# Mutations in a minibinder against Peptidase M15

A methionine in a loop of Peptidase M15 marked one edge of the target site, beside a largely nonpolar patch formed by helix, strand and loop residues. Nothing here was measured: the structures were computed, and each effect on binding was inferred from how well the modelled interface was rated.

Target sequence: MAVKTYSLAKDGNKKLSEHFRVKEFACRDGSDIVLIDTKLIDILEKIRVYYGLPVKITSGYRTVSYNKSVGGASASYHIKGMAADIVVTGKTPRDMCLRGINLGIKGVGIYTWGIHVDTRTVPKLWYQVKSGASYIYVPMLANIPAGLFNNTL

Starting binder, 71 residues: VSESDEKEYAGFSPETLREIERAKRLKKAGRNKEALKIVRSIWKRAEKSGETKKASPSAGWALNVLYLRLL

Folding the sequences together gives this model.
Amino acid sequence: MAVKTYSLAKDGNKKLSEHFRVKEFACRDGSDIVLIDTKLIDILEKIRVYYGLPVKITSGYRTVSYNKSVGGASASYHIKGMAADIVVTGKTPRDMCLRGINLGIKGVGIYTWGIHVDTRTVPKLWYQVKSGASYIYVPMLANIPAGLFNNTL
Amino acid sequence: VSESDEKEYAGFSPETLREIERAKRLKKAGRNKEALKIVRSIWKRAEKSGETKKASPSAGWALNVLYLRLL
Repeated sequence: MAVKTYSLAKDGNKKLSEHFRVKEFACRDGSDIVLIDTKLIDILEKIRVYYGLPVKITSGYRTVSYNKSVGGASASYHIKGMAADIVVTGKTPRDMCLRGINLGIKGVGIYTWGIHVDTRTVPKLWYQVKSGASYIYVPMLANIPAGLFNNTL
Repeated sequence: VSESDEKEYAGFSPETLREIERAKRLKKAGRNKEALKIVRSIWKRAEKSGETKKASPSAGWALNVLYLRLL
């Protein structure tokens, strides 16, 4: 499995798989370079096929500068093209998280509105809450009010 | 405590492993609220004692997964 480099201008409409195109993973700062791990696309296709519903990529690849501007961690998998933040309309963060785990995803972060998935090999599961310009990362989920796992978009 | 639980929850104390086993038995019996109480208690004790730092990354992950399934 490998991280591949794409051009938003040249490759944006190129299909990575049945349901995903390069432009969906482009950095929100408009940068032309897009990094995408083929393993990430395989994972996202499994989620898409399981639900039978569109998987919205709210954030994919991030440049270092963009990642810093949104309060992302300096070692973020988004910078490597190995992570995506996703929403499936009508599905809760709990449900999406458990589905990803059942599909073999090892890196899952939970938001009030969706989940982060990445292609790490060492299992990690956390909740993250935006606090001002940065995130608070909560590694023990029992410390998060139960209702915050059941929001939908 | 089963051999699979010792591997899955490696680094937690034998006492914590017995509590995890009890929580899983309660879950199987449909008594999720009681199982949740145990999992929350494990976290509180383990954080205070430093046990969470001794547990493997996969053990922490497994306890979180158990918690999510119980909600």

The binder's fourth helix lay across the patch, while its third helix reached the methionine, the target's Met140. All mutations were in the binder, and each mutant was built from and compared with the best design so far, called the reference.

Mutant 1. The mutation p.Trp43Val shrank a third-helix side chain that rested against the target's Met140. Predicted affinity was higher. Val43 kept that contact and added the target's Ala142, while the binder's Leu63 and Asn64 also reached Met140. The smaller residue probably let both helices settle around the methionine. This became the reference.

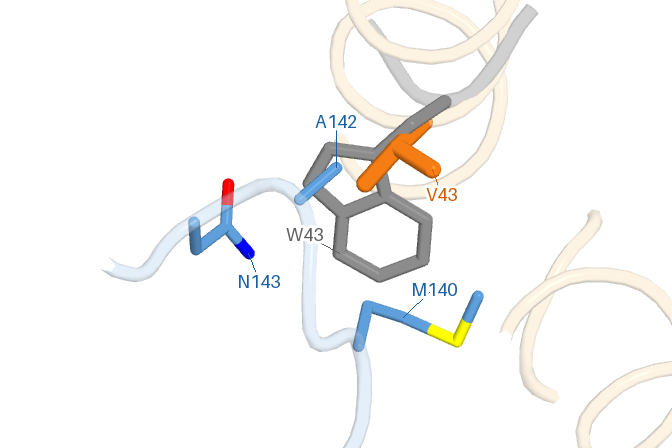
The p.Trp43Val site beside the target's Met140, Ala142 and Asn143, with the old side chain gray, the new one orange and target residues blue. Here and below, any dashes link polar atoms that lie close in one sampled model; some don't hold up in repeat predictions, and the text doesn't count them.

Mutant 2. At the binder's C terminus, p.Leu71Phe replaced a leucine touching the target's Ala146 and Phe149. Predicted affinity was essentially unchanged. The ring met the target's Arg94, Phe149 and Leu153, but the binder's Glu47, Val65 and Arg69 lost contacts, which may have offset any gain. The reference stayed as it was.

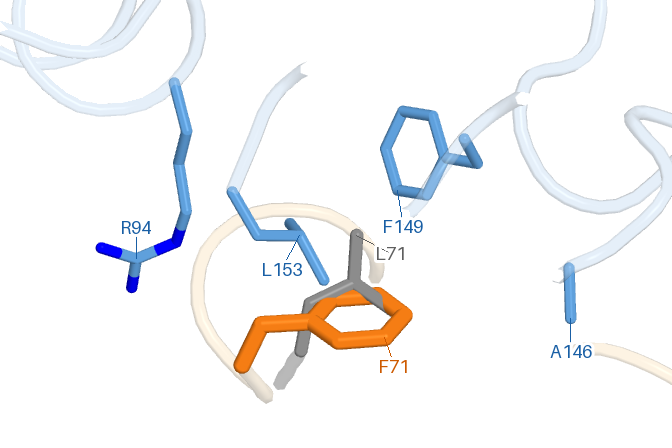
The p.Leu71Phe site with the target's Arg94, Ala146, Phe149 and Leu153.

Mutant 3. Two fourth-helix mutations came together, p.Pro57Val and p.Trp61Ile. The proline had touched the target's Val122, and the tryptophan had covered its Ile101, Pro123, Lys124 and Leu125. The mutant was predicted to bind far more weakly and was dropped. No reliable complex emerged. Two new beta-branched residues may have suited the helix poorly, but their effects could not be separated.

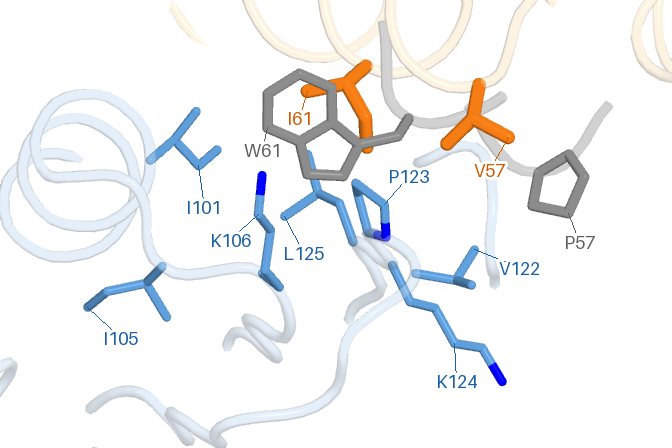
The p.Trp61Ile and p.Pro57Val sites near the target's Ile101 and Val122 to Leu125.

Mutant 4. This mutant combined p.Glu47Tyr and p.Asn64Val. Glu47, in the third helix, had touched the target's Met140 and hydrogen-bonded to its Asn143. Asn64, in the fourth, had hydrogen-bonded to the target backbone at Leu125, Pro139 and Leu141. The pair was expected to reduce affinity sharply, and the binder could not be placed with confidence. Valine has no polar side-chain group to satisfy that backbone, a plausible cause, although the tyrosine may have contributed. Neither was kept.

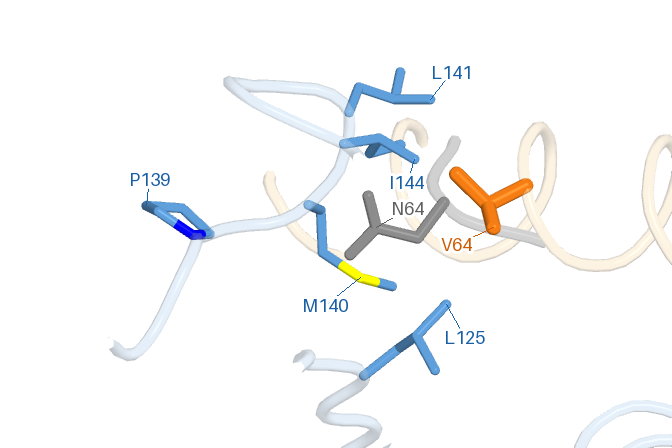
The p.Asn64Val site among the target's Leu125, Pro139, Met140, Leu141 and Ile144.

Mutant 5. Here p.Gly60Asn accompanied p.Leu71Phe. Gly60, in the fourth helix, had only grazed the target's Met140, and Leu71 had touched its Ala146 and Phe149. This design was predicted to bind more tightly. Asn60 lay against Met140, and Phe71 met the target's Arg94, Phe149 and Asn150. Since the phenylalanine alone had been neutral, the gain probably came from giving position 60 a side chain, alone or in concert with the ring. Both mutations entered the reference.

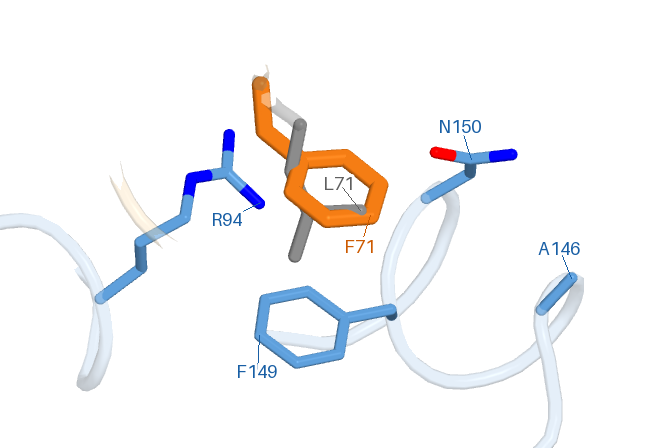
The p.Leu71Phe site with the target's Arg94, Ala146, Phe149 and Asn150.

Mutant 6. The mutations p.Trp61Val and p.Leu68Ile altered the fourth helix. Trp61 had spanned the target's Ile101, Lys106 and Pro123 to Leu125, while Leu68 had nestled among its Arg94, Cys97, Leu98, Leu141 and Phe149. Predicted affinity stayed about level. Val61 retained only Pro123 to Leu125. Ile68 lost Cys97 and Phe149 but reached Leu153, and its backbone hydrogen-bonded to Arg94. The large ring seemed dispensable, though opposing effects could have cancelled. The reference was retained.

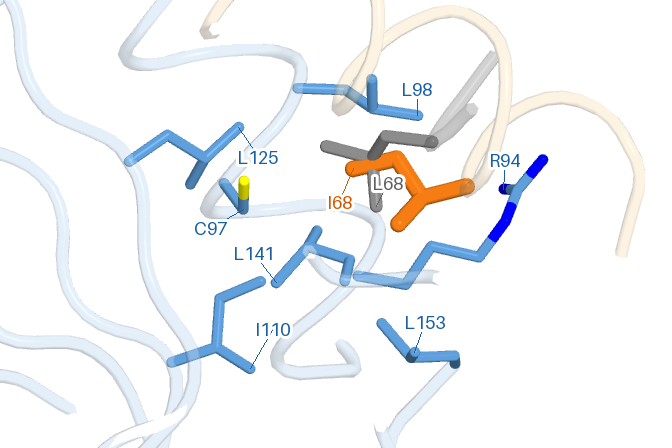
The p.Leu68Ile site among the target's Arg94, Cys97, Leu98, Ile110, Leu125, Leu141 and Leu153.

Mutant 7. In the third helix, p.Val39Leu lengthened a residue that only brushed the target's Ala142. Predicted affinity was lower, and the mutation was discarded. Leu39 was just as peripheral, so the contacts did not explain the loss.

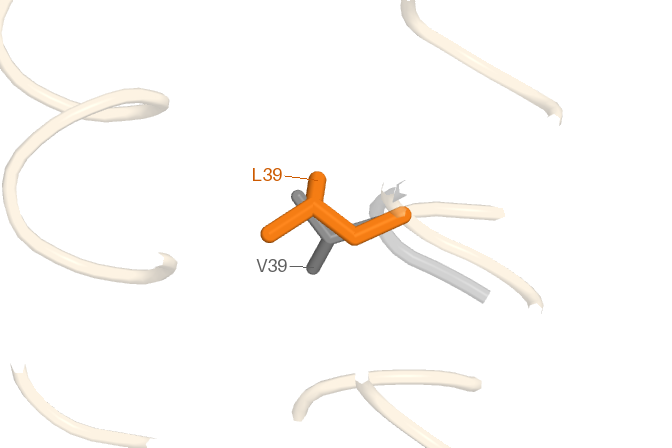
The p.Val39Leu site, with no target residue near enough to be drawn.

Mutant 8. The reversion p.Val43Trp replaced the valine that touched the target's Met140 and Ala142. It was expected to reduce affinity greatly. Tryptophan touched the same residues, but the binder's Tyr67 lost the target's Phe149, while Phe71 gained the target's Ala146. As in mutant 1, the smaller residue was favored, perhaps because bulk here disturbed the seating of the fourth helix. Val43 stayed.

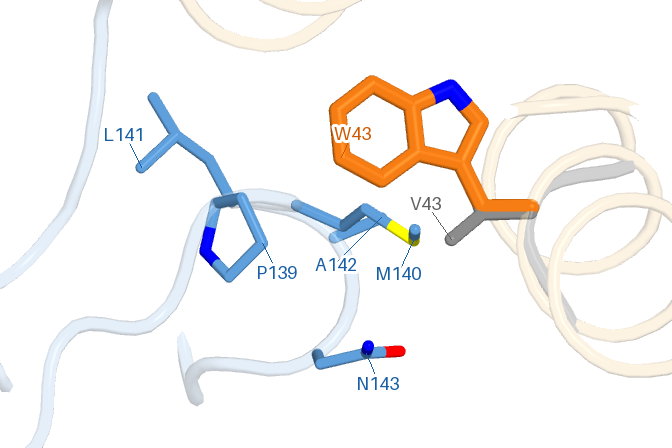
The p.Val43Trp site against the target's Pro139 to Asn143.

Mutant 9. With p.Glu47Gln, a side chain hydrogen-bonded to the target's Asn143 lost its charge. Predicted affinity hardly moved. Gln47 preserved the bond and touched the target's Met140, and the binder's Tyr67 gained a hydrogen bond to the target backbone at Ile144. An amide apparently served as well as a carboxylate against the neutral asparagine. The reference kept Glu47.

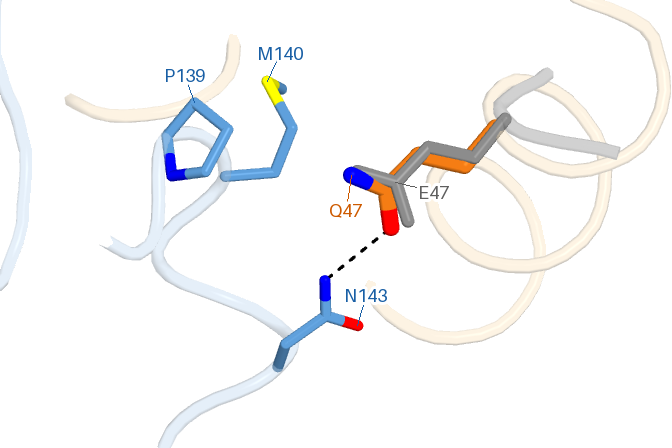
The p.Glu47Gln site with the target's Pro139, Met140 and Asn143.

Mutant 10. Next came p.Trp61Tyr with p.Asn64Ile. Trp61 had covered the target's Ile101, Lys106 and Pro123 to Leu125, and Asn64 had bonded to the target backbone beside it. Predicted affinity was far lower, with no trustworthy binding position, and the mutant was set aside. Position 61 had tolerated valine in mutant 6, so suspicion fell mainly on the nonpolar Ile64, without clearing the tyrosine.

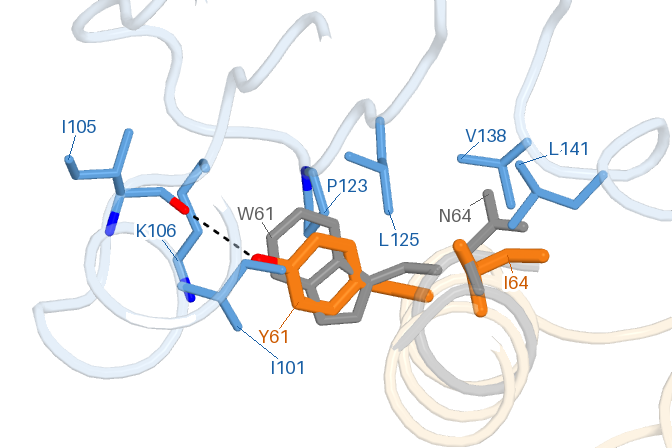
The p.Trp61Tyr and p.Asn64Ile sites near the target's Ile101, Pro123, Leu125, Val138 and Leu141.

Mutant 11. The pair p.Leu63Ala and p.Phe71Tyr changed a fourth-helix leucine touching the target's Met140 and the terminal ring touching its Arg94, Phe149 and Asn150. The design was predicted to bind much more weakly, and its placement was uncertain. Alanine may have left the methionine poorly covered, or the new hydroxyl may have lacked a partner. Neither mutation was carried forward.

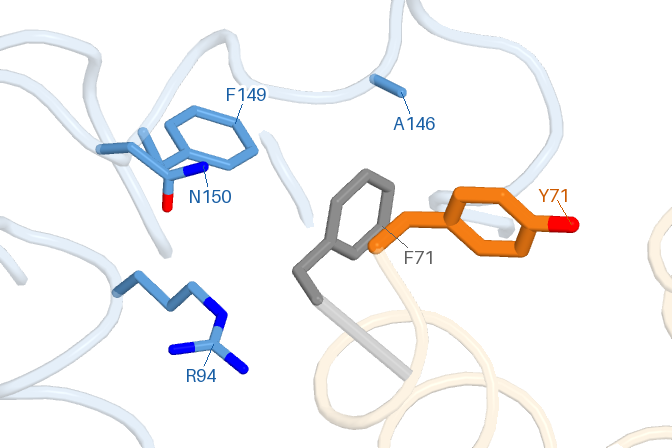
The p.Phe71Tyr site with the target's Arg94, Ala146, Phe149 and Asn150.

Mutant 12. The single mutation p.Asn64Leu replaced the amide that bonded to the target backbone at Leu125, Pro139 and Leu141. Predicted affinity fell steeply, and no convincing complex formed. Leucine is close to asparagine in size, so the likely cause was the loss of hydrogen bonding, which would leave target backbone groups covered but unpaired. This isolated the position implicated by mutants 4 and 10. Asn64 remained.

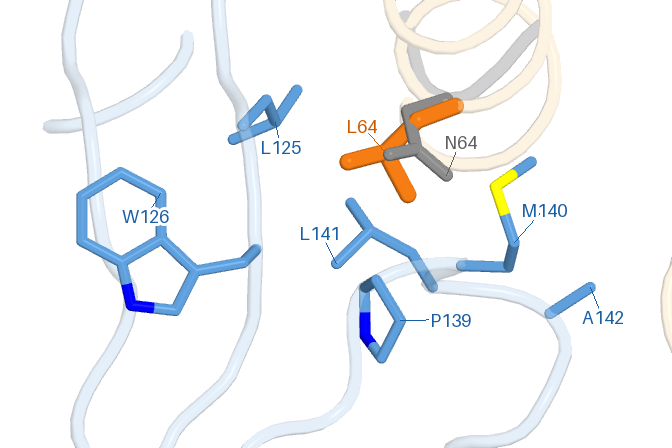
The p.Asn64Leu variant laid onto the earlier design's pose, with the target's Leu125, Trp126 and Pro139 to Ala142.

Mutant 13. This design joined p.Pro57Gln to p.Trp61Val. Pro57 had touched the target's Val122, and Trp61 its Ile101, Lys106 and Pro123 to Leu125. The combination was expected to enhance affinity. Gln57 kept Val122 and Val61 kept Pro123 to Leu125, while the binder's Arg69 lost its hydrogen bond to the target's Asn102. No added contact explained the gain, and neither mutation was tested alone. Glutamine may have suited the helix better than the valine of mutant 3. This became the reference.

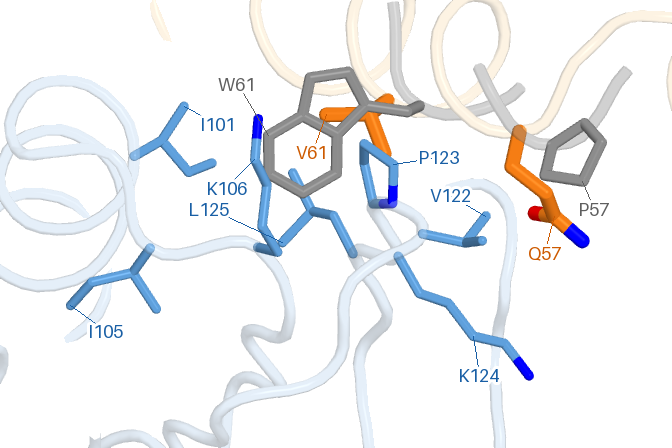
The p.Trp61Val and p.Pro57Gln sites near the target's Ile101, Lys106 and Val122 to Leu125.

Mutant 14. Near the C terminus, p.Arg69Met was paired with p.Phe71Leu. Arg69 had leaned on the target's Leu98, and Phe71 on its Phe149 and Leu153. Predicted affinity was much lower. Met69 kept Leu98 and made a backbone hydrogen bond to the target's Arg94, but Leu71 moved to its Ile144, Ala146 and Gly147, and the binder's Tyr67 also left Phe149. Uncovering Phe149 may have been costly, though leucine had matched phenylalanine in mutant 2, so the arginine's removal could also have mattered. Both were rejected.

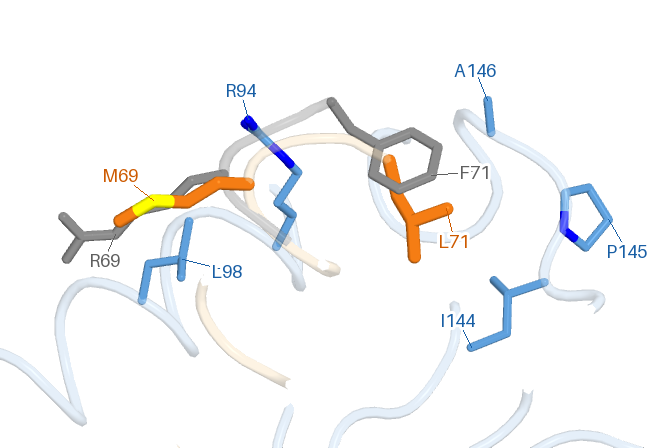
The p.Phe71Leu and p.Arg69Met sites, with the old binder laid onto the new pose, near the target's Arg94, Leu98 and Ile144 to Ala146.

Mutant 15. The mutations p.Asn60Glu and p.Leu63Phe changed two residues lying against the target's Met140. The mutant was predicted to bind far more weakly. Both new side chains still touched Met140, and Glu60 added the target's Pro139, but the binder's Val43 lost Ala142 and its Glu47 lost Met140 and Asn143. Extra bulk or charge around the methionine may have pushed the third helix away. The reference was unchanged.

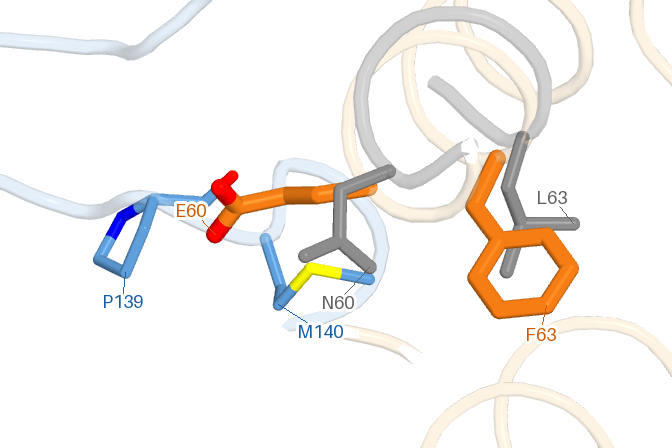
The p.Asn60Glu and p.Leu63Phe sites beside the target's Pro139 and Met140.

Mutant 16. Adjacent fourth-helix residues received p.Tyr67His and p.Leu68Phe. Tyr67 had covered the target's Leu141, Ala142 and Phe149, and Leu68 had sat among its Cys97, Leu98, Leu141 and Phe149. A large drop in affinity was predicted, and the binder found no dependable position. Phenylalanine may have overfilled a space that accepted leucine or isoleucine, or histidine may have been too polar for its surroundings. Neither was retained.

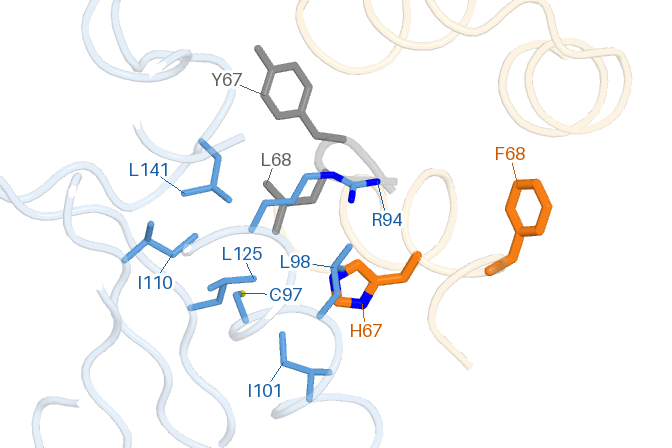
The p.Leu68Phe and p.Tyr67His variant laid onto the earlier design's pose, near the target's Arg94, Cys97, Leu98, Ile101 and Leu141.

Mutant 17. This mutant carried p.Asn64Tyr and p.Tyr67Phe. Asn64 had bonded to the target backbone, and Tyr67 had lain over the target's Leu141, Ala142 and Phe149. Together they were expected to reduce affinity severely, and the modelled complex was unreliable. A bulky ring probably could not reproduce the amide's bonds at position 64, and any effect of Phe67 was obscured. The pair was dropped.

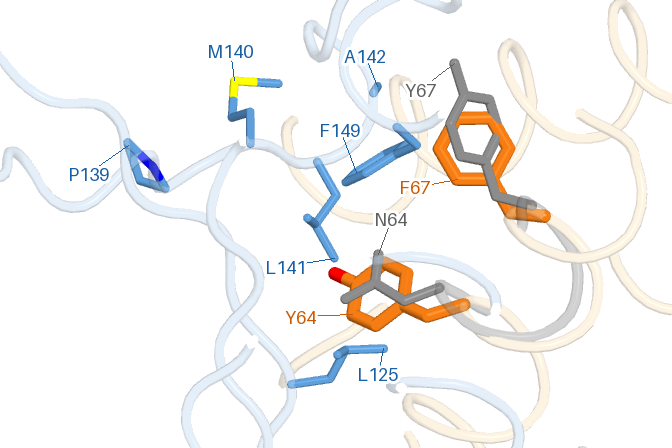
The p.Asn64Tyr and p.Tyr67Phe sites with the target's Leu125, Pro139 to Ala142 and Phe149.

Mutant 18. Here p.Ser58Gly altered a fourth-helix residue that skimmed the target's Pro123, and p.Asn64Ser shortened the side chain bonded to the target backbone. Predicted affinity was far lower. Gly58 stayed marginal. Ser64 touched the target's Leu125 and Met140 but made none of the backbone bonds, and the binder's Val43 and Glu47 slipped off Met140. Polarity without the amide's reach seemed insufficient, although glycine may also have loosened the helix. Neither was adopted.

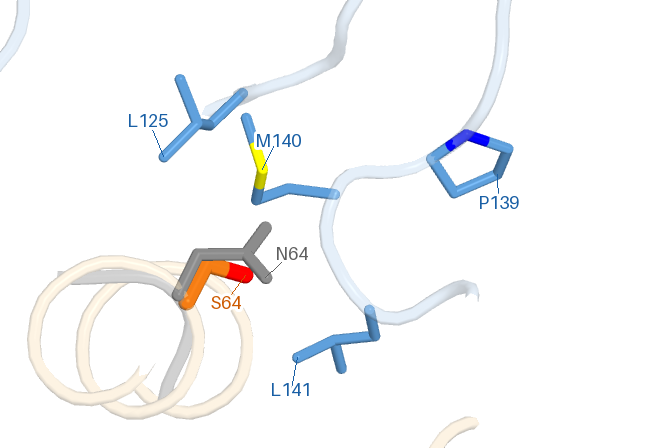
The p.Asn64Ser site with the target's Leu125, Pro139, Met140 and Leu141.

Mutant 19. The mutations p.Leu63Phe and p.Val65Trp enlarged fourth-helix residues touching the target's Met140 and Ile101, respectively. The design was predicted to bind much more weakly, with no credible placement. Either ring could have crowded the interface, and Phe63 had also been present in mutant 15. The reference stood.

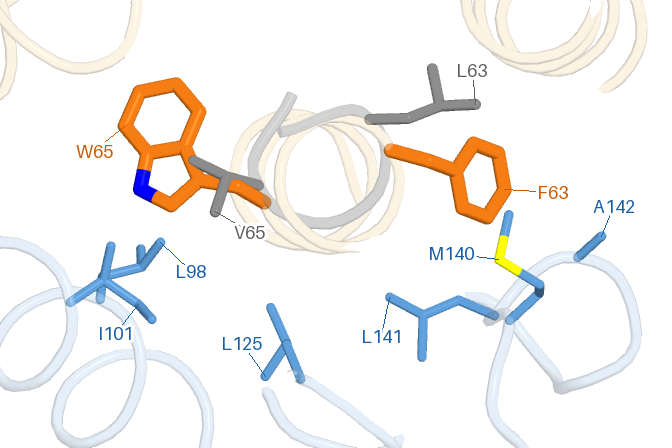
The p.Val65Trp and p.Leu63Phe sites near the target's Leu98, Ile101, Leu125 and Met140 to Ala142.

The best design overall was mutant 13, carrying p.Trp43Val, p.Pro57Gln, p.Gly60Asn, p.Trp61Val and p.Leu71Phe. Its interface was modelled with confidence, and its predicted affinity was far higher than that of the starting binder.

Final binder: VSESDEKEYAGFSPETLREIERAKRLKKAGRNKEALKIVRSIVKRAEKSGETKKASQSANVALNVLYLRLF

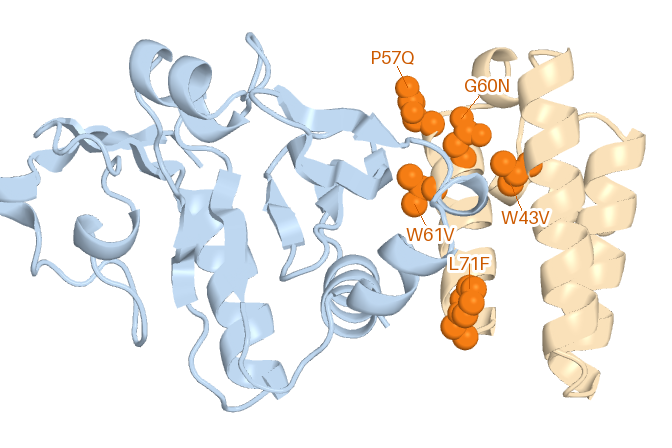
The whole final complex, with the target pale blue, the binder pale orange and side chains differing from the start as orange spheres.

Above all, the predictions favored asparagine at binder position 64, hydrogen-bonded to the target backbone at Leu125, Pro139 and Leu141. Every mutant that replaced it lost heavily in predicted affinity, whether the substitute was aliphatic, aromatic or small and polar. Around the target's Met140, they favored modest side chains: the binder's Val43, Asn60 and Leu63, with glutamate or glutamine at 47 to reach the target's Asn143.

On the nonpolar patch, the favored design set the binder's Leu68 among the target's Cys97, Leu98, Leu141 and Phe149, with Tyr67 and Phe71 also covering Phe149, Val65 against Ile101 and Arg69 against Leu98. Along the target's Val122 to Leu125, the binder's Gln57 and Val61 were favored as a pair. The clearest things to avoid were losing the amide at 64 and placing tryptophan at 43. Leucine at 39 was also disfavored, as were aromatic rings at 63, 65 and 68, although those rings were only tested alongside other mutations.